The nanobody in this design run covered a patch of a bacterial DinB family protein where helices rich in histidine and arginine meet a short stretch of strands and an exposed loop carrying a tryptophan.

Target sequence: MFKSNAVRSLVELHEVELNRFFDVWQTFRATGTALPVTADPNYASADHLGGHVMRAARNYLTWIGACVKRPVTDVDPDNETVSVAGKGRAFLDDVLAAWPRHLASLEDRELSPATYKSRWNEDYSVEQMLEHAVVHPMRHRRQLERLMQEAGHAA

Starting nanobody (VHH, 123 residues): QVQLVESGGGLVQAGGSLRLSCAASGRTSSLYYMGWFRQAPGKERESVAAIKLDDGKTHYADSVKGRFTISRDNSKNTVYLQMNSLKPEDTAVYYCAAIDPNNLGLFDDFDYWGQGTQVTVSS

Computed backbone of the complex, before any changes:
């Protein structure tokens, strides 16, 4: 199925981390734990944050597709974080199914050393895009776990 | 921890200029990008400009290209937004934000945010 073992591993890790994020996020919403008071719009509510993470997972896929000239056109294009959060598992499962469907054809030579500009004019290889896509939900999951621990479960 | 403090906002006539400053303090040695966002009433926050702190590469939103310039003074841990040819549609609260690479926030994940400074452009 996958032409690249590295791509297979990263797609599998992405699925694991994104599912772990989702489970922790659902628990976070249920506990009513407060987010930090900050000007970051992604932290305006638990729904804003969850939508941000799931939308980002979709956006990494569409970014990679554009860079390798194989555009991804069959995923939910919703850009509104609260709307994405409201779709919840359905949005997440759509993204998780799309990742192997679109990335199985990537070959090792497409992972590096060619780079592509981010919206912030930073150079990324496809391998770096994949690695960052895995770490992104992991970072937010660990933050939510820490916040719950500090607010109630650690007390 | 990193704190970001904006200054330089205010009221200006259309066609005028303002210079915003964002001073960073705390553990600033690991900051990777700094940038400016803005939010008009009833609208979502949007990116305006960003600068990579190691090599000075910049990015601008299309709506401000040619009118706004981001720059940095690494000796003062400060970035500036020079805003020229201001229009009423530039009216917004302007926020400074920064990314710490150890937090791995890459696309829209800025790790630190300032409190915002109001810019009002009258016709």
């Amino acid at each position: 199925m996958f032409k690249s073992n590295a791509v297979r591993s990263l797609v599998e890790l992405h699925e694991v981390e994104l599912n772990r994020f989702f489970d922790v996020w659902q628990t976070f919403r249920a506990t009513g734990t407060a987010l930090p008071v900050t000007a970051d719009p992604n932290y305006a509510s638990a729904d804003h944050l969850g939508g941000h993470v799931m939308r980002a997972a979709r956006n990494y896929l569409t970014w990679i597709g554009a860079c390798v000239k194989r555009p991804v056109t069959d995923v939910d294009p919703d850009n509104e974080t609260v709307s994405v959060a409201g779709k919840g598992r359905a949005f997440l499962d759509d993204v998780l199914a799309a990742w192997p469907r679109h990335l199985a054809s990537l070959e090792d030579r497409e992972l590096s050393p060619a780079t592509y500009k981010s919206r912030w004019n930073e150079d990324y290889s496809v391998e770096q895009m994949l690695e960052h896509a895995v770490v992104h939900p992991m970072r937010h999951r660990r933050q939510l776990e820490r916040l719950m621990q500090e607010a109630g479960h650690a007390a | 921890q990193v704190q970001l403090v904006e200054s330089g906002g205010g009221l200006v006539q259309a066609g005028g200029s303002l210079r915003l400053s964002c001073a960073a303090s705390g553990r600033t040695s690991s900051l990777y990008y700094m940038g400016w966002f803005r939010q008009a009433p009833g609208k979502e926050r949007e990116s305006v400009a960003a600068i990579k702190l190691d090599d000075g590469k910049t990015h601008y939103a299309d709506s401000v290209k040619g009118r706004f310039t981001i720059s940095r003074d690494n000796s003062k841990n400060t970035v500036y937004l020079q805003m020229n040819s201001l229009k009423p549609e530039d009216t917004a609260v302007y926020y400074c934000a920064a990314i710490d690479p150890n937090n791995l926030g890459l696309f829209d994940d800025f790790d630190y945010w300032g409190q915002g400074t109001q810019v009002t452009v009258s016709s």

All structures and effects on binding described here were computed, with no experiment behind them. Residues are numbered sequentially along each chain, not by an antibody scheme. Each trial was built on and compared with the parent, the best design up to that point, and substitutions always refer to the binder.

In the starting model, binder Y33, F37, A50 and F110 gathered around target W120. CDR3 ran along the helices, with F107 against target Y60 and W63, and its aspartates paired with target R119 and R139. Framework residues R45 and W113 rested on the target loop from A39 to P41.

## Trial 1

Y33R/G105D/D109S was predicted to be very harmful. The variant could not be placed reliably, so only the parent's contacts offer clues. Binder Y33 had lain against target W120 and E122, G105 had only grazed R139, and D109 had formed hydrogen bonds to H52, H136 and H140 and a salt bridge to R139. Serine is too short and uncharged to reproduce that network, though any of the substitutions could have contributed.

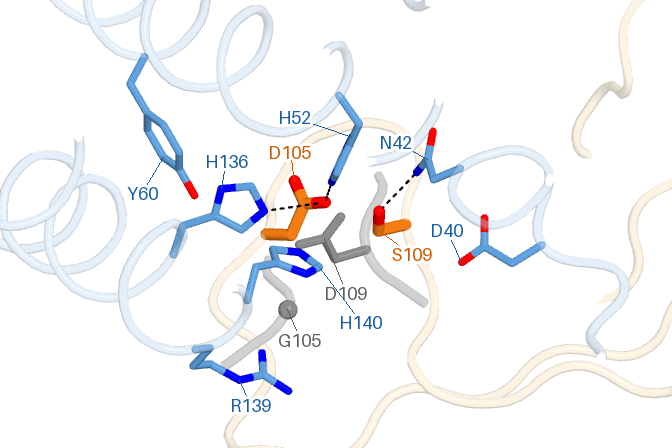
D109S and G105D near target H52, H136, R139 and H140, with old side chains gray, new ones orange and target residues blue. Only one of the repeated predictions is pictured each time, with dashes for its possible hydrogen bonds; the description keeps to bonds found in a majority of the models.

## Trial 2

With H59W/N103L/G105Q, predicted binding was reduced, and no dependable pose emerged. In CDR2, binder H59 had rested on target R119 and W120 and hydrogen-bonded to the R119 backbone, a niche that tryptophan may overfill. The two CDR3 positions had been only marginally in contact with target R139.

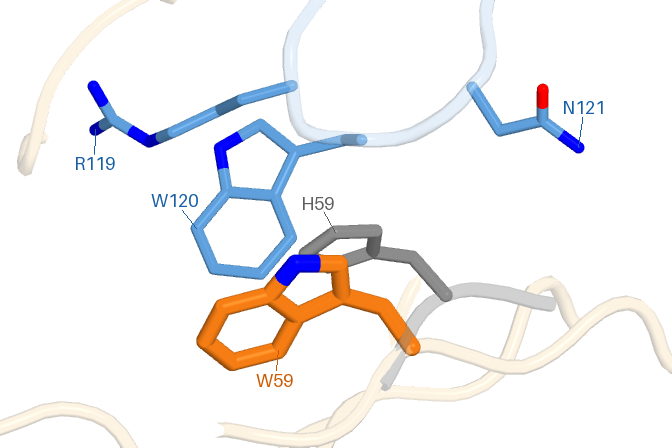
H59W beside target R119, W120 and N121.

## Trial 3

Y33I/G105F/L106P gave a better predicted binder and became the parent. Where glycine had offered no side chain, binder F105 spread over target H132, V135, H136 and R139. Binder L106 had touched target H132, whereas P106 sat against Y60 and W63 and made a backbone hydrogen bond to W120.

Binder I33 stayed on target W120 but gave up the tyrosine's hydrogen bonds, and framework E44 gained a salt bridge to target R55. Covering the helices with rings plausibly outweighed the losses, and proline may also have stiffened the loop.

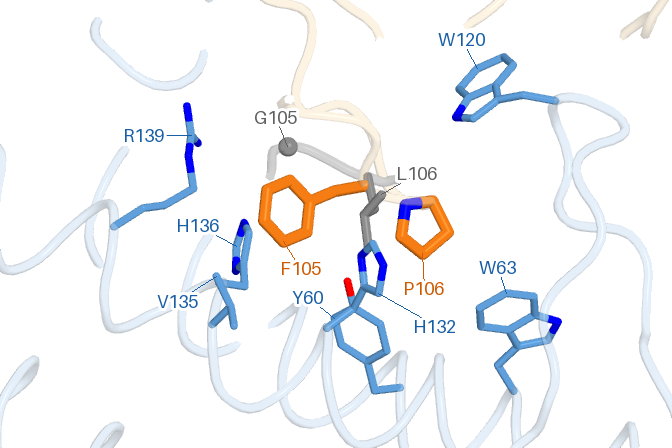
L106P and G105F among target Y60, W63, W120, H132, V135, H136 and R139.

## Trial 4

I33R/L104R was less likely to bind, by the model. Binder R33 kept contact with target W120 and added a salt bridge to E122. At binder position 104, however, arginine retained the backbone hydrogen bond to target Y124 while losing leucine's packing on E122 and the backbone bond to H132. The bridge from binder E44 to target R55 also disappeared, so the new charge pair came with losses elsewhere.

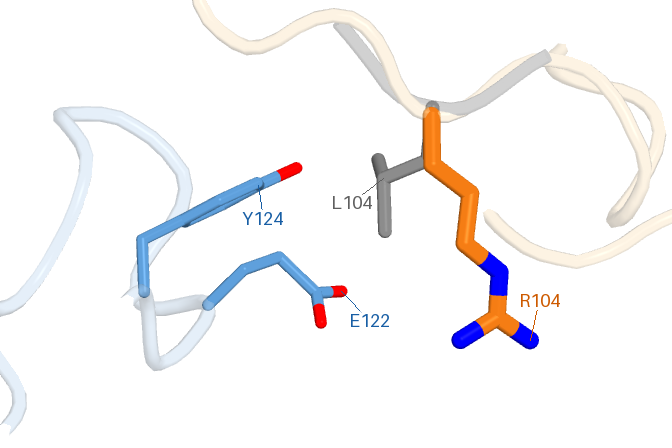
L104R near target E122 and Y124.

## Trial 5

Predicted binding fell sharply with F105L/D108N/F110M, which yielded no trustworthy pose. The variant removed binder F105's ring from the target helix carrying H132 and H136, and F110's ring from target W120. It also neutralized binder D108, the salt-bridge partner of target R119. Flexible aliphatic side chains may cover these surfaces less well, but their effect could not be separated from the lost charge.

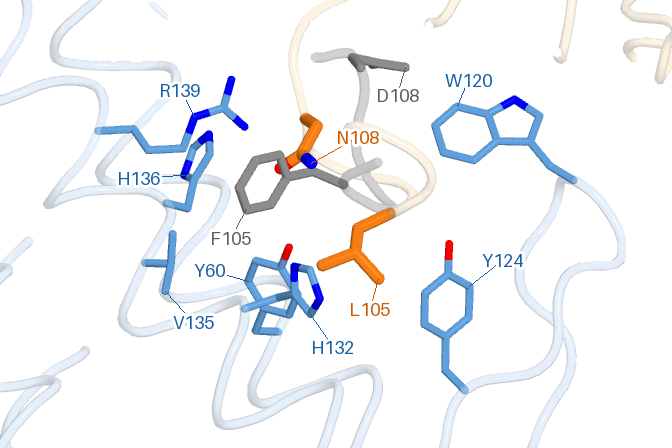
F105L and D108N with target Y60, W120, H132, V135, H136 and R139.

## Trial 6

F107N/D108R made a much poorer predicted binder. Its position on the target was uncertain. Binder F107 had nestled against target N59, Y60 and W63, a largely aromatic surface that a small polar asparagine would cover poorly. Arginine at binder position 108 put a positive charge where aspartate had paired with target R119, probably turning attraction into repulsion.

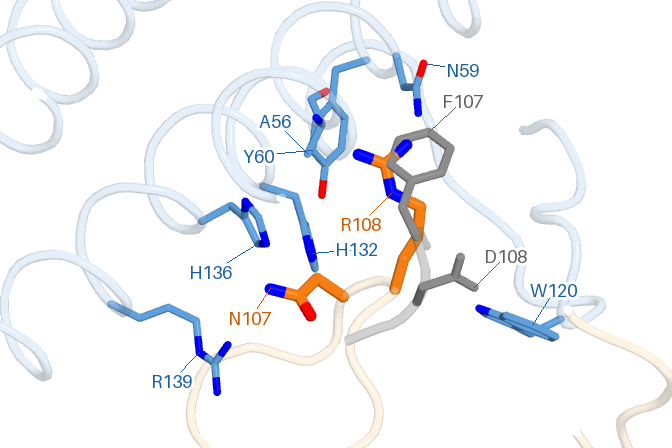
F107N and D108R, with the variant laid onto the parent's pose, near target N59, Y60, W120, H136 and R139.

## Trial 7

M34V/K57S/N102R was predicted to be helpful and was carried forward. Binder K57 had been close to the like-charged target K117, while S57 merely brushed N121. Binder positions 34 and 102 had no persistent target contact before or after, and F107 regained a backbone hydrogen bond to target W120. Relief of repulsion is a reasonable explanation, although indirect effects on loop shape are also possible.

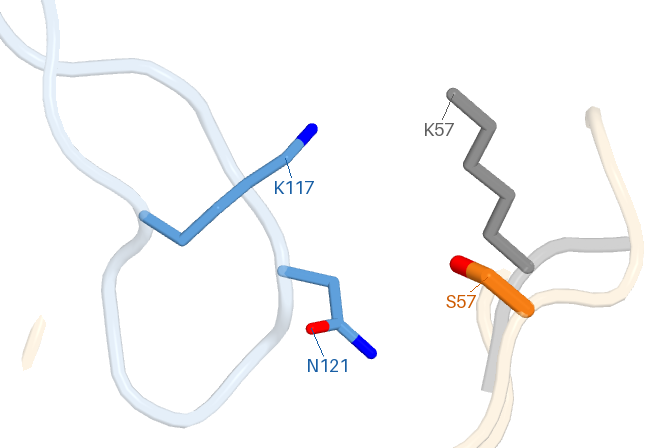
K57S near target K117 and N121.

## Trial 8

The model rated L104M/D108V/F110I less likely to bind. Binder V108 found packing against target A56, Y60 and H136, at the price of aspartate's salt bridge to R119 and backbone hydrogen bond to N42. Binder I110 still touched target W120, but M104 no longer lay on E122, and P106 left Y60. The added nonpolar contact apparently did not make up for these losses.

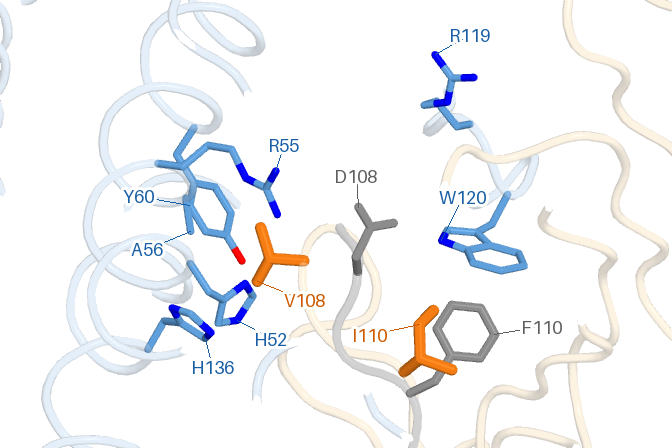
D108V and F110I among target A56, Y60, R119, W120 and H136.

## Trial 9

S57E/P106L reduced predicted binding. Binder E57 gained a hydrogen bond and packing with target N121, while binder K52 lost its own hold on that residue. Returning to leucine at binder position 106 kept target Y60 and reached H132 and H136, but abandoned W63, Y124 and the backbone bond to W120. This suggests that proline seats the loop better, although it was not changed alone.

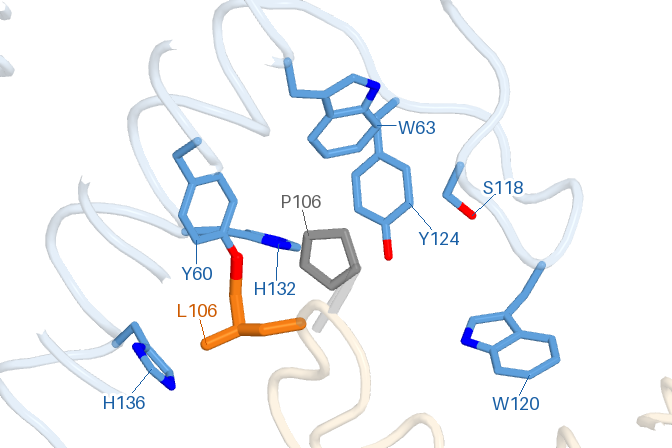
P106L with target Y60, W63, W120, Y124, H132 and H136.

## Trial 10

I99K/L104R improved predicted binding, and the variant became the parent. Binder I99 had scarcely reached target W120, whereas K99 formed a salt bridge with E122. Binder R104 also paired with target E122, where leucine had only packed, and it hydrogen-bonded to the D123 and Y124 backbones and lay against H132. Binder Y32 and K52 gave up their polar bonds to target E122.

L104R had also been part of trial 4, where it made no such bridge. Its value therefore seems to depend on context, here perhaps on having K99 alongside and isoleucine retained at binder position 33.

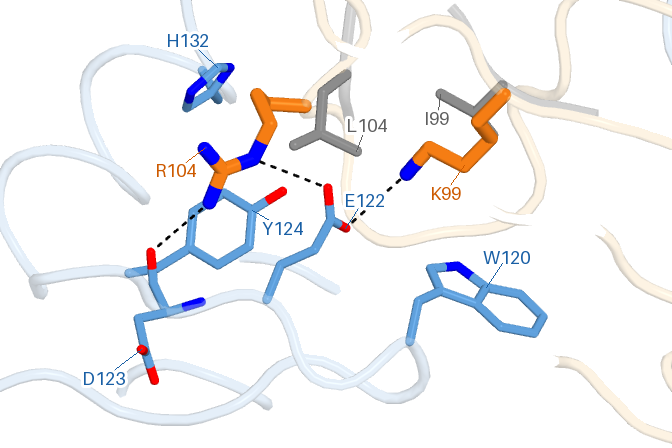
L104R and I99K near target W120, E122, D123, Y124 and H132.

## Trial 11

K52H/D108S/D109Q was far less likely to bind, according to the model. The new histidine in CDR2 kept lysine's contact with target N121 and added a hydrogen bond to the W120 backbone. Binder S108 bonded to target H136 but lost the R119 salt bridge, and Q109 traded the bonds to target H52 and H136 for contact with D40. Neutralizing both aspartates next to a basic surface was the likeliest cost.

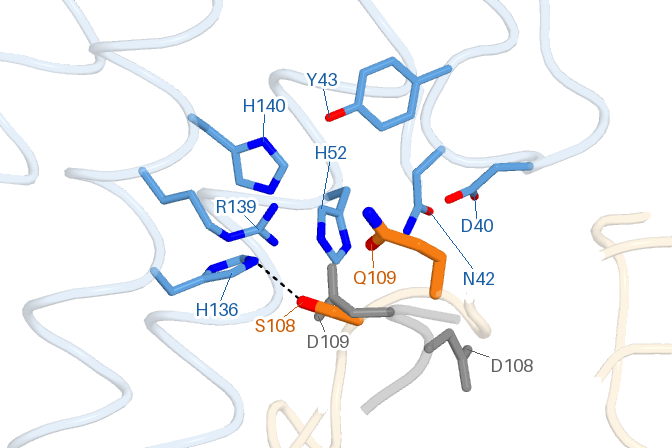
D109Q and D108S near target D40, N42, H52, H136 and R139.

## Trial 12

Y32N/R104E/D108E lowered predicted binding greatly. Binder N32 hardly reached target E122, on which tyrosine had rested. Binder E104 lost arginine's hold on target E122, D123, Y124 and H132, as might be expected of an acid facing acids. Binder E108 kept its charge yet lost the bridge to target R119, hinting that side-chain length matters there too.

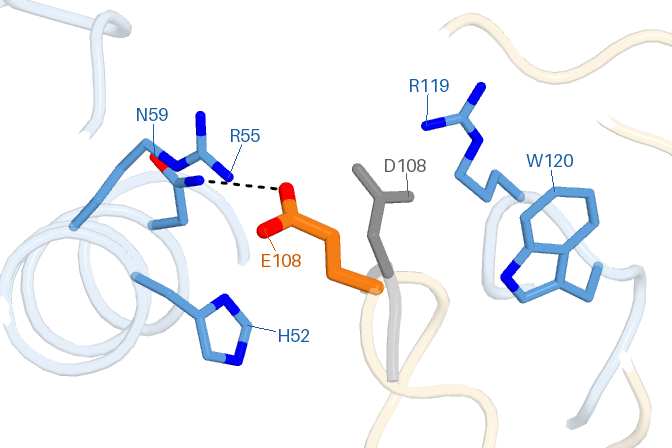
D108E with target H52, R55, N59, R119 and W120.

## Trial 13

T58Y/R104N/D109S was a far poorer predicted binder. Binder position 58 kept its backbone hydrogen bond to target N121. Binder N104 bonded to target Y124 and H132 but could not replace the salt bridge to E122. Binder S109 bonded to target D40 instead of H52 and H136, and D108 took over those histidines. That shift suggests the site attracts a carboxylate, even at the expense of the loop's other bonds, including binder F107's to target W120.

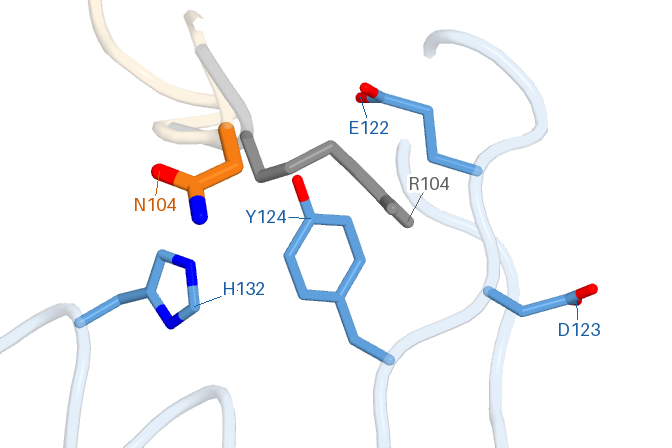
R104N beside target E122, D123, Y124 and H132.

## Trial 14

P106T/D109R was predicted to do great harm, and the model found no convincing pose. Threonine replaced the binder proline that had fitted against target Y60, W63 and Y124. Arginine replaced the aspartate bonded to target H52 and H136, and a long positive side chain would probably be unwelcome so near target R139.

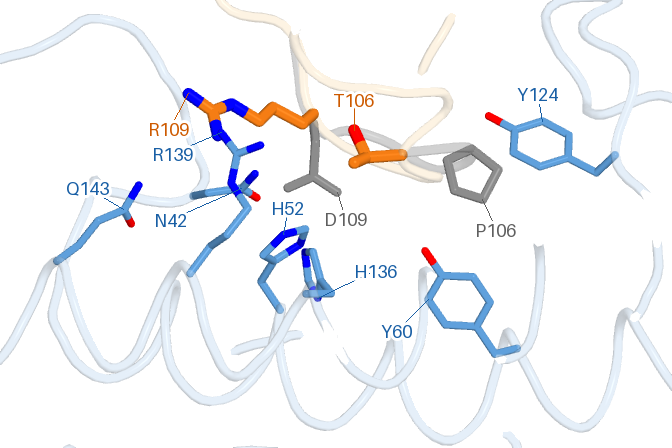
P106T and D109R, with the variant laid onto the parent's pose, near target H52, Y60, Y124, H136 and R139.

## Trial 15

Predicted binding dropped steeply with I33E/D109E. Binder I33 had packed against target W120 and E122, whereas E33 lost that packing and brought a like charge close to E122. Binder E109 left target H52 and H136 to lie on D40 and pair with R119. Even an acid only slightly longer did not reproduce aspartate's geometry, although the repulsion in CDR1 may account for much of the loss.

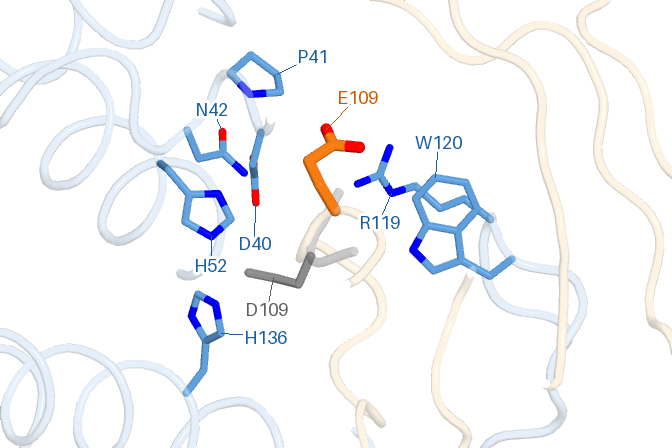
D109E among target D40, H52, R119 and H136.

## Trial 16

P106M/F107Y/D109R was modelled as much less likely to bind. Binder M106 left the target's aromatic patch for R139. Binder Y107 stayed on target Y60 and W63 but lost N59, and neither position kept its backbone bond to W120. Binder R109 lost the histidine bonds and sat near the like-charged target R139. With so much disturbed, the trial said little about tyrosine itself.

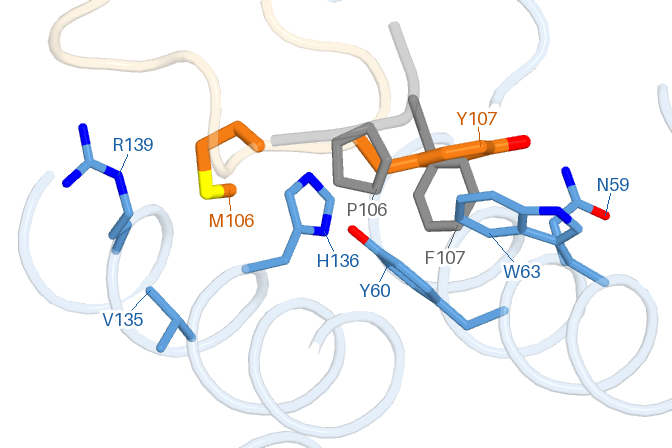
F107Y and P106M, with the parent laid onto the new pose, near target N59, Y60, W63, H136 and R139.

## Trial 17

P106A/F107A gave a poorer predicted binder. Binder A106 touched target Y60 and H136, while A107 touched W63 and Y124 and made a backbone hydrogen bond to Y60. Both positions lost their backbone bonds to target W120. The loop thus stayed on the aromatic patch, but methyl groups presumably filled it less well than the rings had.

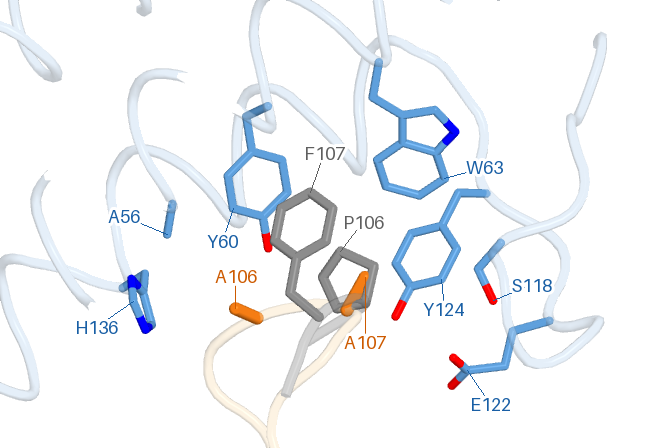
F107A and P106A with target Y60, W63, Y124 and H136.

## The resulting design

The best design was the one from trial 10, carrying Y33I/M34V/K57S/I99K/N102R/L104R/G105F/L106P. Its predicted binding was greatly improved over the start, and its interface was modelled with confidence.

Final sequence: QVQLVESGGGLVQAGGSLRLSCAASGRTSSLYIVGWFRQAPGKERESVAAIKLDDGSTHYADSVKGRFTISRDNSKNTVYLQMNSLKPEDTAVYYCAAKDPRNRFPFDDFDYWGQGTQVTVSS

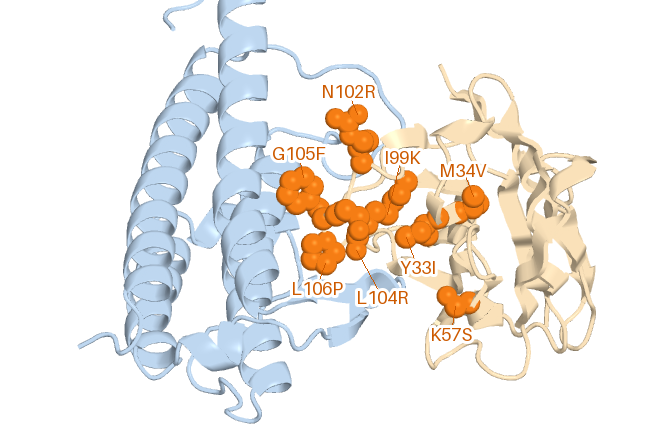
The final complex, with the target pale blue, the binder pale orange and side chains that differ from the start as orange spheres.

## What this target wants

Every trial combined substitutions, so preferences at single positions remain inferences. The predictions favor rings at the center of CDR3: binder F105 over target H132, V135, H136 and R139, and P106 and F107 against target Y60 and W63, with their backbones bonded to W120. Around target W120 they favor a mostly nonpolar cradle of binder I33, F37, A50, H59 and F110. The framework contributes too, through binder E44 at target R55, and R45 and W113 on the loop around target P41.

They also favor charges matched to each part of the surface. Short acids suit binder positions 108 and 109, facing target R119 and the H52/H136 pair respectively, and every variant that changed either aspartate was a poorer predicted binder. Long basic side chains at binder positions 99 and 104 together suit target E122, while a small neutral residue at 57 avoids repelling target K117.

The predictions disfavor acids at binder positions 33 and 104, arginine at 108 or 109, and smaller or more flexible replacements for the CDR3 rings. They also caution against trusting a new salt bridge or hydrogen bond that comes at the cost of existing contacts.